# Tuning a helical minibinder against Q56419

The starting design is a 104-residue minibinder that lays helices 4 and 5 across a patch of helix and loop on its target, the protein with UniProt accession Q56419.

Target sequence: MEGRTLEEVQEEVFKRHGVLVPKKELEDLAKALEEAGLLLTEKVEARLKEEEEKLKRERPMRLAGLSYPEGEREARAFLEAFRASYPGEGEEARVLLMPHLEPSRVPEVYGAALAALEKTPPPERIYLVGVAHRPLKEKAAALPVPFQTPFGPALPDLPALQALDALLPFELFNTPLAFREEHSLELPLFFLKGRFPEARVLPLLVARRSPELGEALKVVLRDFPGLLVLAVDLSHVGPRFGDTPLTRTLAEEARRRDLGFLERLAEGEPEAALAFLGANPTRIDGVEVVASLLPLLRERKGKVLAHRLDLEAPTLSAVGAGTLVL

Starting binder: SPIEEAKRLIEEAIRLAQEGREEELLEKLKEAIKILIENGASPEEVAEIAFRLAMEFVRRGAPPELILRLIKEVGRAAEEAGASRETAWRIAIEAYERIREEVG

Co-folded model of the target and the binder:
């Protein structure tokens, strides 16, 4: 009905059903629908305002009982099972790249992250940088509140967050509702909080490339040292993502692309890693995060600990996930 | 002169800081920055003023939160007064770095 006159609607109904609906009745229906939509809009706006006010105090768990256990004892056992799925040893990380894909889909990739954390001295704070799946008012955002976990609240590092905000040309605390259901923070945070229960957190989202964020973070990390975590997934291929059905050849290409990207990051060459993706960098979930944080990735050498291209047979699609330490 | 008026506003901002009147202090600072930018002040000159105010707050034991808010508001005020976004950003970073050098 949008974009059509009532006369056009009347003609279509007559053409399809042989019934001429008087124009007055169509006008009454359109007015009633408009009034109902306005009332629904007001109710939705009021509820969203209430949710926003709640998010100014804390961010509750949204995935407990779905992606990880709700109870602390069970959550601890869950962590140990994930660690056991990766038979290797980790390496100390100053920067950790890890996925935010559903943990049960890539257990050894999360296990590799846990192995790296075992080798990493407990940080005072964690800079957790995820991918915004909802629009932000700016290129990036933070939410300076406790994030609930089965291991207790992950407390915000307010001084570091305030310093970061002061060094940006936009308001850092700009879109609380974008954090409400953001799994790219919640899923990695479960693992990070389980291993570093005393660390404070800077929960950050990137929506679009922000060189300003990378430059500001370089200064803040110097003055407020901590662990930098890039919570990003890799290749997205197949019909679920608007591509042709996944074949063995296309899967091998996606795996090579993921590993080539990670290996160039591991050489301290983040610009080369982005250039390697060629003309289609948007096929990797976390490209905007890496492109924003170049000053923190340059000349920092490390190692790829794990990779999986997670195959979705029913959809003929796949998502890549990896663990990189720098 | 416009520069003498900016100096007077800055001195008033310092006095308001002593009285704990943060919102009024920021209003005076915004006004002073506008005058300076409109009369050709460089980013370095504006950052110097932010640094001087921040050091006065440090000497008086002001909490770090106020100092960081001052830095943010200086950058915002410069942009509102017509400085480019890049210039306003550079002002904030320079002020922050100078304060860190003095305080450690």
């Amino acid at each position: 009905m949008e974009g059509r006159t009532l006369e056009e609607v009347q003609e279509e109904v007559f053409k399809r059903h042989g019934v001429l609906v008087p124009k007055k009745e169509l006008e009454d229906l359109a007015k009633a629908l408009e009034e109902a939509g306005l009332l629904l809009t007001e109710k939705v706006e009021a509820r969203l305002k209430e949710e926003e006010e709640k998010l100014k105090r804390e961010r509750p768990m949204r995935l407990a009982g779905l992606s990880y256990p709700e109870g602390e004892r069970e959550a601890r056992a869950f962590l140990e099972a994930f660690r056991a799925s990766y038979p290797g040893e980790g390496e100390e990380a100053r920067v950790l790249l890890m996925p935010h894909l559903e943990p049960s889909r890539v257990p050894e990739v999360y296990g590799a992250a846990l192995a790296a954390l075992e080798k990493t001295p407990p940080p005072e704070r964690i800079y957790l940088v995820g991918v915004a799946h909802r629009p932000l008012k700016e290129k990036a955002a933070a939410l300076p509140v406790p994030f609930q976990t089965p291991f207790g609240p992950a407390l915000p590092d307010l001084p570091a967050l305030q310093a970061l905000d002061a060094l940006l040309p936009f308001e850092l605390f700009n879109t609380p509702l974008a954090f409400r259901e953001e799994h790219s923070l919640e899923l990695p945070l479960f693992f990070l909080k389980g291993r570093f229960p005393e660390a404070r957190v800077l929960p950050l989202l990137v929506a679009r490339r922000s060189p300003e964020l990378g430059e500001a973070l370089k200064v803040v990390l110097r003055d407020f040292p901590g662990l930098l975590v890039l919570a990003v997934d890799l290749s997205h291929v197949g019909p679920r993502f608007g591509d042709t059905p996944l074949t063995r050849t296309l899967a091998e290409e996606a795996r090579r692309r993921d590993l080539g990207f990670l290996e160039r990051l591991a050489e301290g060459e983040p610009e080369a890693a982005l250039a390697f993706l060629g003309a289609n960098p948007t096929r990797i979930d976390g490209v905007e995060v890496v492109a924003s944080l170049l000053p923190l990735l340059r000349e920092r050498k490390g190692k790829v600990l794990a990779h999986r291209l997670d195959l979705e047979a029913p959809t003929l699609s796949a998502v890549g996930a990896g663990t990189l330490v720098l | 002169s416009p520069i003498e008026e900016a100096k007077r506003l800055i001195e008033e901002a310092i006095r308001l800081a002593q009285e704990g009147r943060e919102e009024e202090l920021l209003e005076k600072l915004k006004e002073a920055i506008k005058i300076l930018i409109e009369n050709g002040a460089s980013p370095e000159e504006v950052a110097e003023i932010a640094f001087r105010l921040a050091m006065e707050f440090v000497r008086r034991g002001a909490p770090p939160e106020l100092i960081l808010r001052l830095i943010k508001e200086v950058g915002r005020a410069a942009e509102e007064a017509g400085a480019s976004r890049e210039t306003a950003w550079r002002i904030a970073i320079e002020a922050y770095e100078r304060i860190r050098e003095e305080v450690g």

All structures here are computed models, and every binding effect is predicted from them rather than measured.

On binder helix 4, L68 and I71 pack around target A166. Binder K72 pairs with target D165 and hydrogen bonds to the backbone of D165, L168 and F170, while binder R76 pairs with target E171. On helix 5, R85 and W89 rest on target P169, Y96 covers target L167, V219 and D223, and E97 and R100 form salt bridges with target R222 and D223, respectively.

## The face formed by helices 4 and 5

Scoring I71D, K72Y, W89Y and R100Y together places predicted binding far below the starting design, our first incumbent. The mutant has no reliable placement on the target. Likely costs include putting a charge against target A166 and removing the positive partners of target D165 and D223, but their effects cannot be separated.

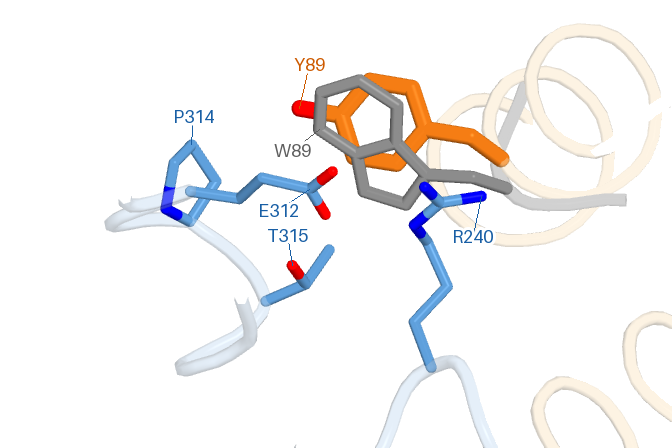
W89Y with the old binder laid onto the new pose, showing the old side chain in gray, the new in orange, and target R240, E312, P314 and T315 in blue. Only one of the repeated predictions is pictured each time, with dashes for its possible hydrogen bonds; the description keeps to bonds found in a majority of the models.

So here's the deal with R85V, I93Y, Y96R and R100K: this mutant is predicted to bind far worse, and it is dropped. Its docking is too uncertain to read new contacts. Replacing the binder's Y96 ring with a charged group beside hydrophobic target L167 and V219 is one plausible cause.

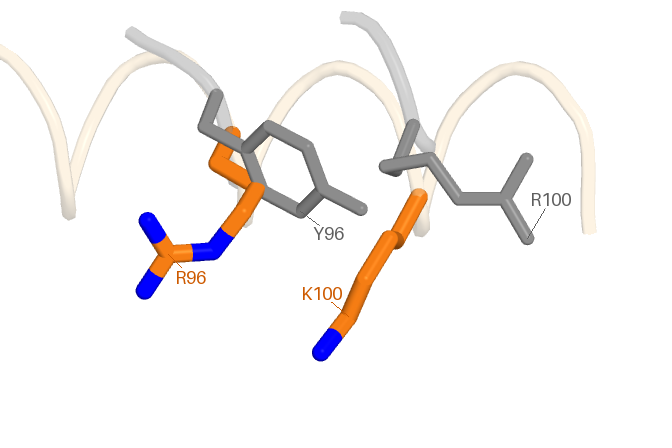
Y96R and R100K, with the old binder laid onto the new pose.

## Around the target's P169 loop

For G75A, A88V and W89L, the predicted effect is probably unfavorable, so the starting design stays. Binder G75 and A88 have no steady target contacts, but W89 packs against target P169, E212 and E215 and hydrogen bonds to the L167 backbone. A leucine side chain cannot make that bond, which may matter, though the mutant gives no dependable pose to check.

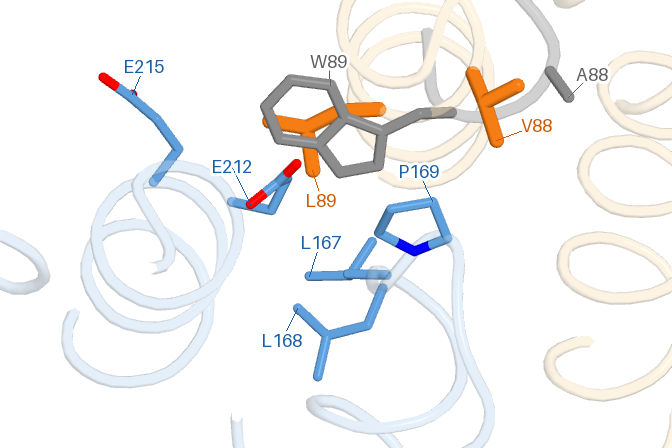
W89L and A88V beside target L167, L168, P169, E212 and E215.

The computed verdict on G75A, R76Y, A88V and W89Q is strongly beneficial, and this mutant becomes the incumbent. Binder Q89 keeps the hydrogen bond to the target's L167 backbone and adds another to the E212 backbone. V88 now packs against target P169, Y76 trades the salt bridge with target E171 for hydrogen bonds and packing, and A75 makes no steady contact.

The previous mutant also has A75 and V88, so the difference between them lies at positions 76 and 89. Glutamine's amide plausibly suits the exposed target backbone, but its contribution is not isolated.

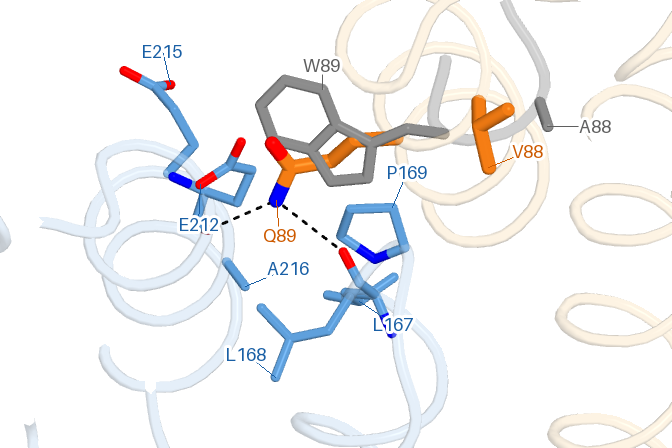
W89Q and A88V with target L167, P169, E212 and their neighbors.

## The helix 4 contacts and the L167 patch

Scoring L68I puts its predicted binding below the incumbent's, so leucine stays. Binder L68 packs against target Q162, A163 and A166, whereas isoleucine only grazes them, and binder Y76 also loses its packing on target E171. Isoleucine branches closer to the backbone, which probably makes it a poorer fit despite its equal size.

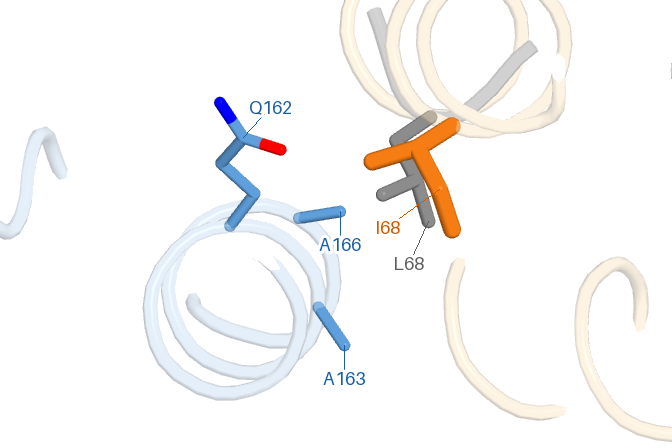
L68I facing target Q162, A163 and A166.

With E56A and Y76R, the mutant is expected to bind about the same, and neither substitution is kept. Binder position 56 has no steady target contact either way. Arginine at 76 restores the salt bridge to target E171 in place of tyrosine's hydrogen bonds and packing, suggesting that the two arrangements are roughly interchangeable.

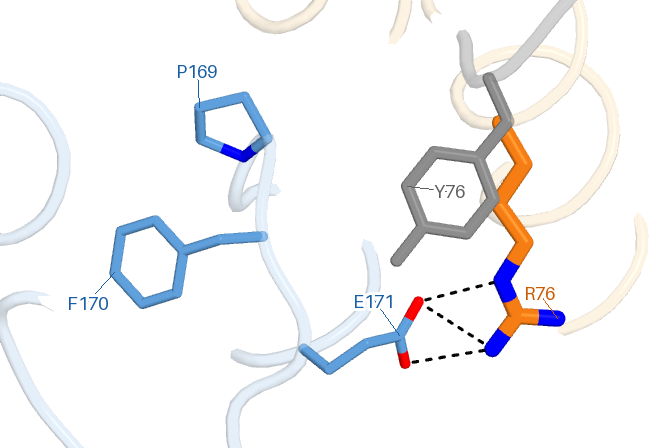
Y76R beside target P169, F170 and E171.

The modelled effect of I93Y with Y96M is strongly unfavorable, and the incumbent stands. Binder I93 and Y96 both pack against target L167, and Y96 also hydrogen bonds to target D223. The mutant finds no convincing binding position. Methionine lacks the ring and hydroxyl, while tyrosine at 93 may crowd the patch, so either could be responsible.

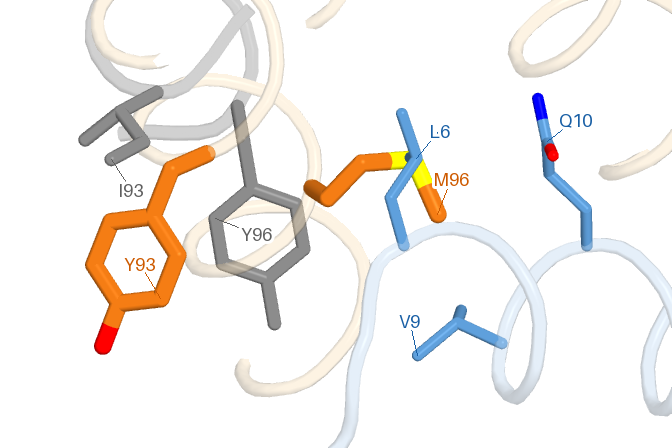
Y96M and I93Y near target L6, V9 and Q10, with the old binder laid onto the new pose.

On Y76R with A77L, the predicted verdict is slightly beneficial, and both substitutions enter the incumbent. Tyrosine's contacts with target E171 disappear, and this time R76 forms no steady replacement. Binder position 77 has no lasting target contact before or after. The contacts do not explain this small gain.

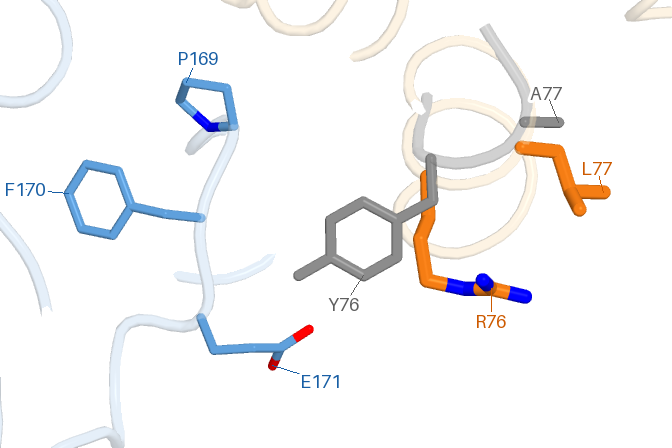
Y76R and A77L with target P169, F170 and E171.

Scoring E65Q with V88W places the mutant far below the incumbent in predicted binding, so it is discarded. Binder position 65 goes from packing against target Q162 to hydrogen bonding with it, and W88 sits on target P169 as valine does. Binder K72 and R76 even gain contacts with target E171. Tryptophan may be too bulky here, but the contacts show no clear cause for the loss.

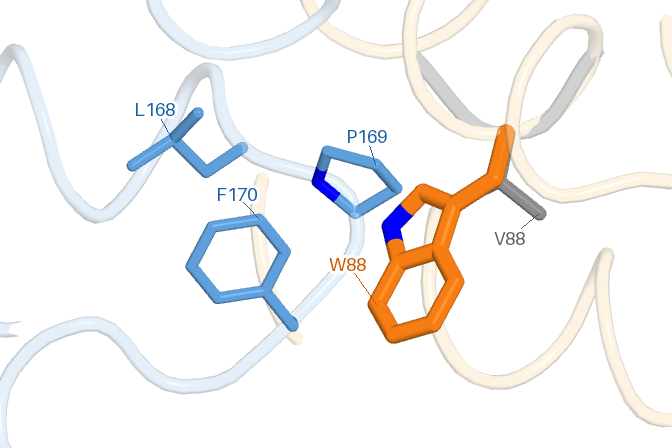
V88W beside target L168, P169 and F170.

Here's the deal with L68Y and L77A: predicted binding is about the same, and the incumbent stays. Binder Y68 keeps the packing against target Q162 and A163 but loses A166. Position 77 still has no steady contact, while binder R76 regains its salt bridge to target E171. A ring seems tolerable at 68, although the substitutions could be offsetting each other.

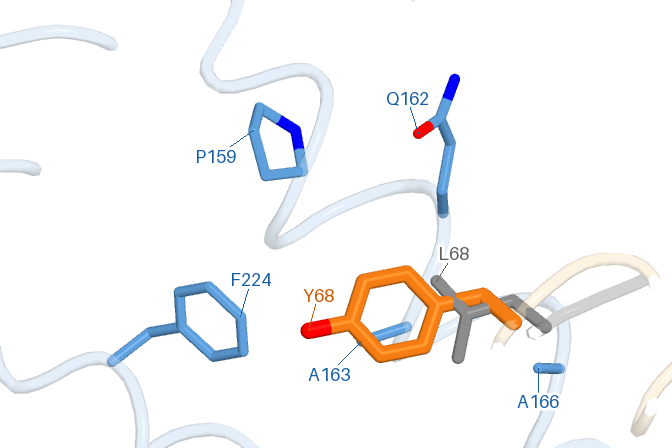
L68Y with target P159, Q162, A163, A166 and F224.

## The D165 and D223 sites and the supporting helices

For L68S, K72L, Y96R and R100N, the computed effect is heavily unfavorable, and nothing carries forward. No trustworthy complex emerges. The substitutions shrink the side chain covering target A163 and A166, remove the positive partners of target D165 and D223 at binder positions 72 and 100, and take the ring off target L167 and V219. Any of these could contribute.

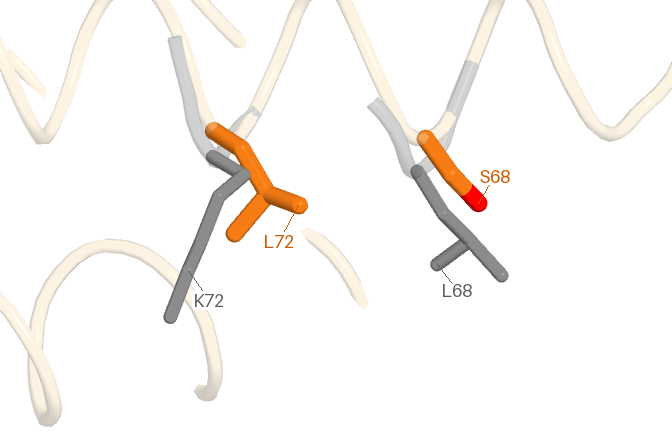
K72L and L68S, with the old binder laid onto the new pose.

The predicted verdict on E22L, I49M, A75G and L77A is beneficial, making this the incumbent. Positions 75 and 77 return to their starting residues, while 22 and 49 lie on binder helices 2 and 3. None touches the target steadily before or after, though binder R76 recovers its salt bridge with target E171. An indirect effect on helix packing is possible, but no single substitution can be credited.

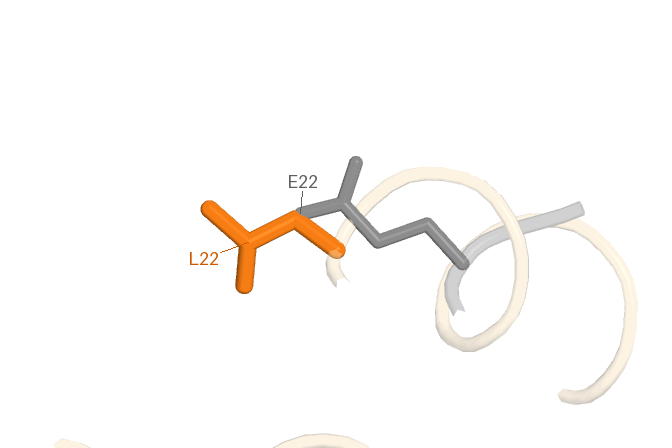
A close-up of E22L on the binder.

Scoring Y96R alone puts predicted binding far below the incumbent, so tyrosine stays. Binder Y96 packs against target L167, V219 and D223 and hydrogen bonds to D223, whereas the arginine mutant has no well-defined pose. Here the loss traces to a single substitution. Arginine could in principle pair with the aspartate, so the result suggests that covering the hydrophobic surface matters more than matching the nearby charge.

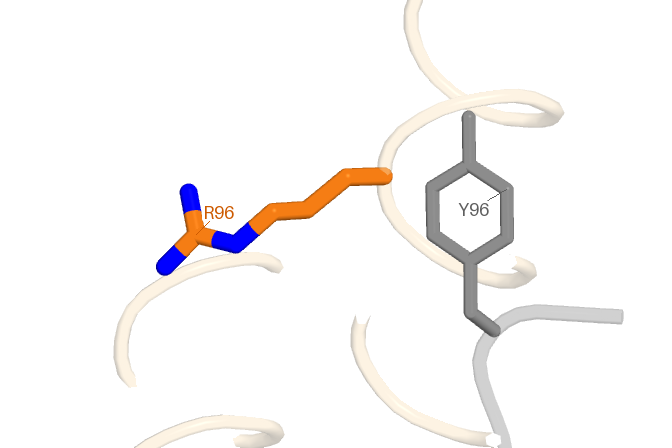
Y96R, with the old binder laid onto the new pose.

With R69S, K72M and Q89H, the mutant is expected to bind far worse and is set aside. Binder R69 only brushes target Q162, and serine makes no steady contact. M72 packs against target A163 but gives up lysine's salt bridge and backbone hydrogen bonds. H89 keeps the bond to target L167 and exchanges the E212 backbone bond for one to E215.

The binder also shifts: L68 leaves target Q162 and A163 and meets D223, R85 picks up target D165, and R76 loses target E171. Losing the lysine anchor is a plausible trigger, though it is not tested alone.

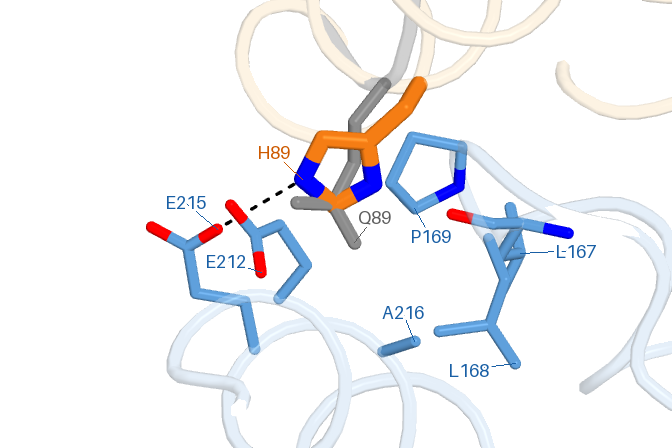
Q89H with target L167, P169, E212, E215 and their neighbors.

## The interface as a whole

The best design is the incumbent from the twelfth mutant. It differs from the start by E22L, I49M, A88V and W89Q, has a confidently modelled interface, and is predicted to bind far better.

Final binder: SPIEEAKRLIEEAIRLAQEGRLEELLEKLKEAIKILIENGASPEEVAEMAFRLAMEFVRRGAPPELILRLIKEVGRAAEEAGASRETVQRIAIEAYERIREEVG

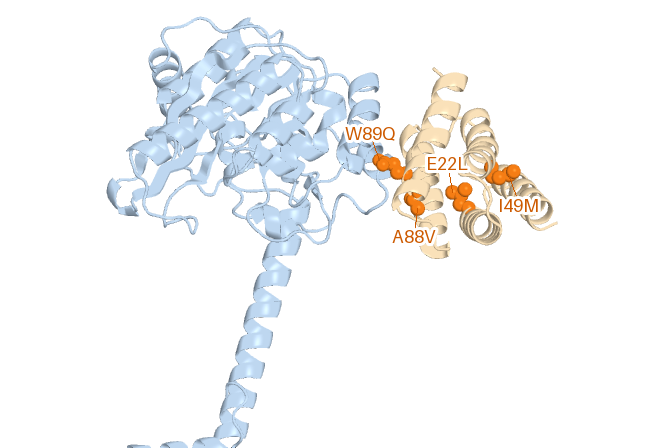
The final complex, with the target in pale blue, the binder in pale orange, and side chains that differ from the start as orange spheres.

On binder helix 4, the predictions favor lysine at 72 to engage target D165 and the adjoining backbone, with L68 and I71 packing around target A166. Tyrosine appears tolerable at 68, and either arginine or tyrosine serves at 76, opposite target E171.

On helix 5, the clearest preference is tyrosine at 96, covering target L167 and V219 while bonding to D223. Binder A92 and I93 add packing against target L167, and R85, E97 and R100 pair with target E138, R222 and D223, respectively. At the target's P169 loop, the favored combination is a compact hydrophobic valine at 88 and a glutamine at 89 that can hydrogen bond to the target backbone.

The predictions argue directly against arginine at 96 and isoleucine at 68. On the weaker evidence of combined substitutions, they also discourage replacing K72 or R100, putting a charge at 71, and placing large aromatics at 88 or 93.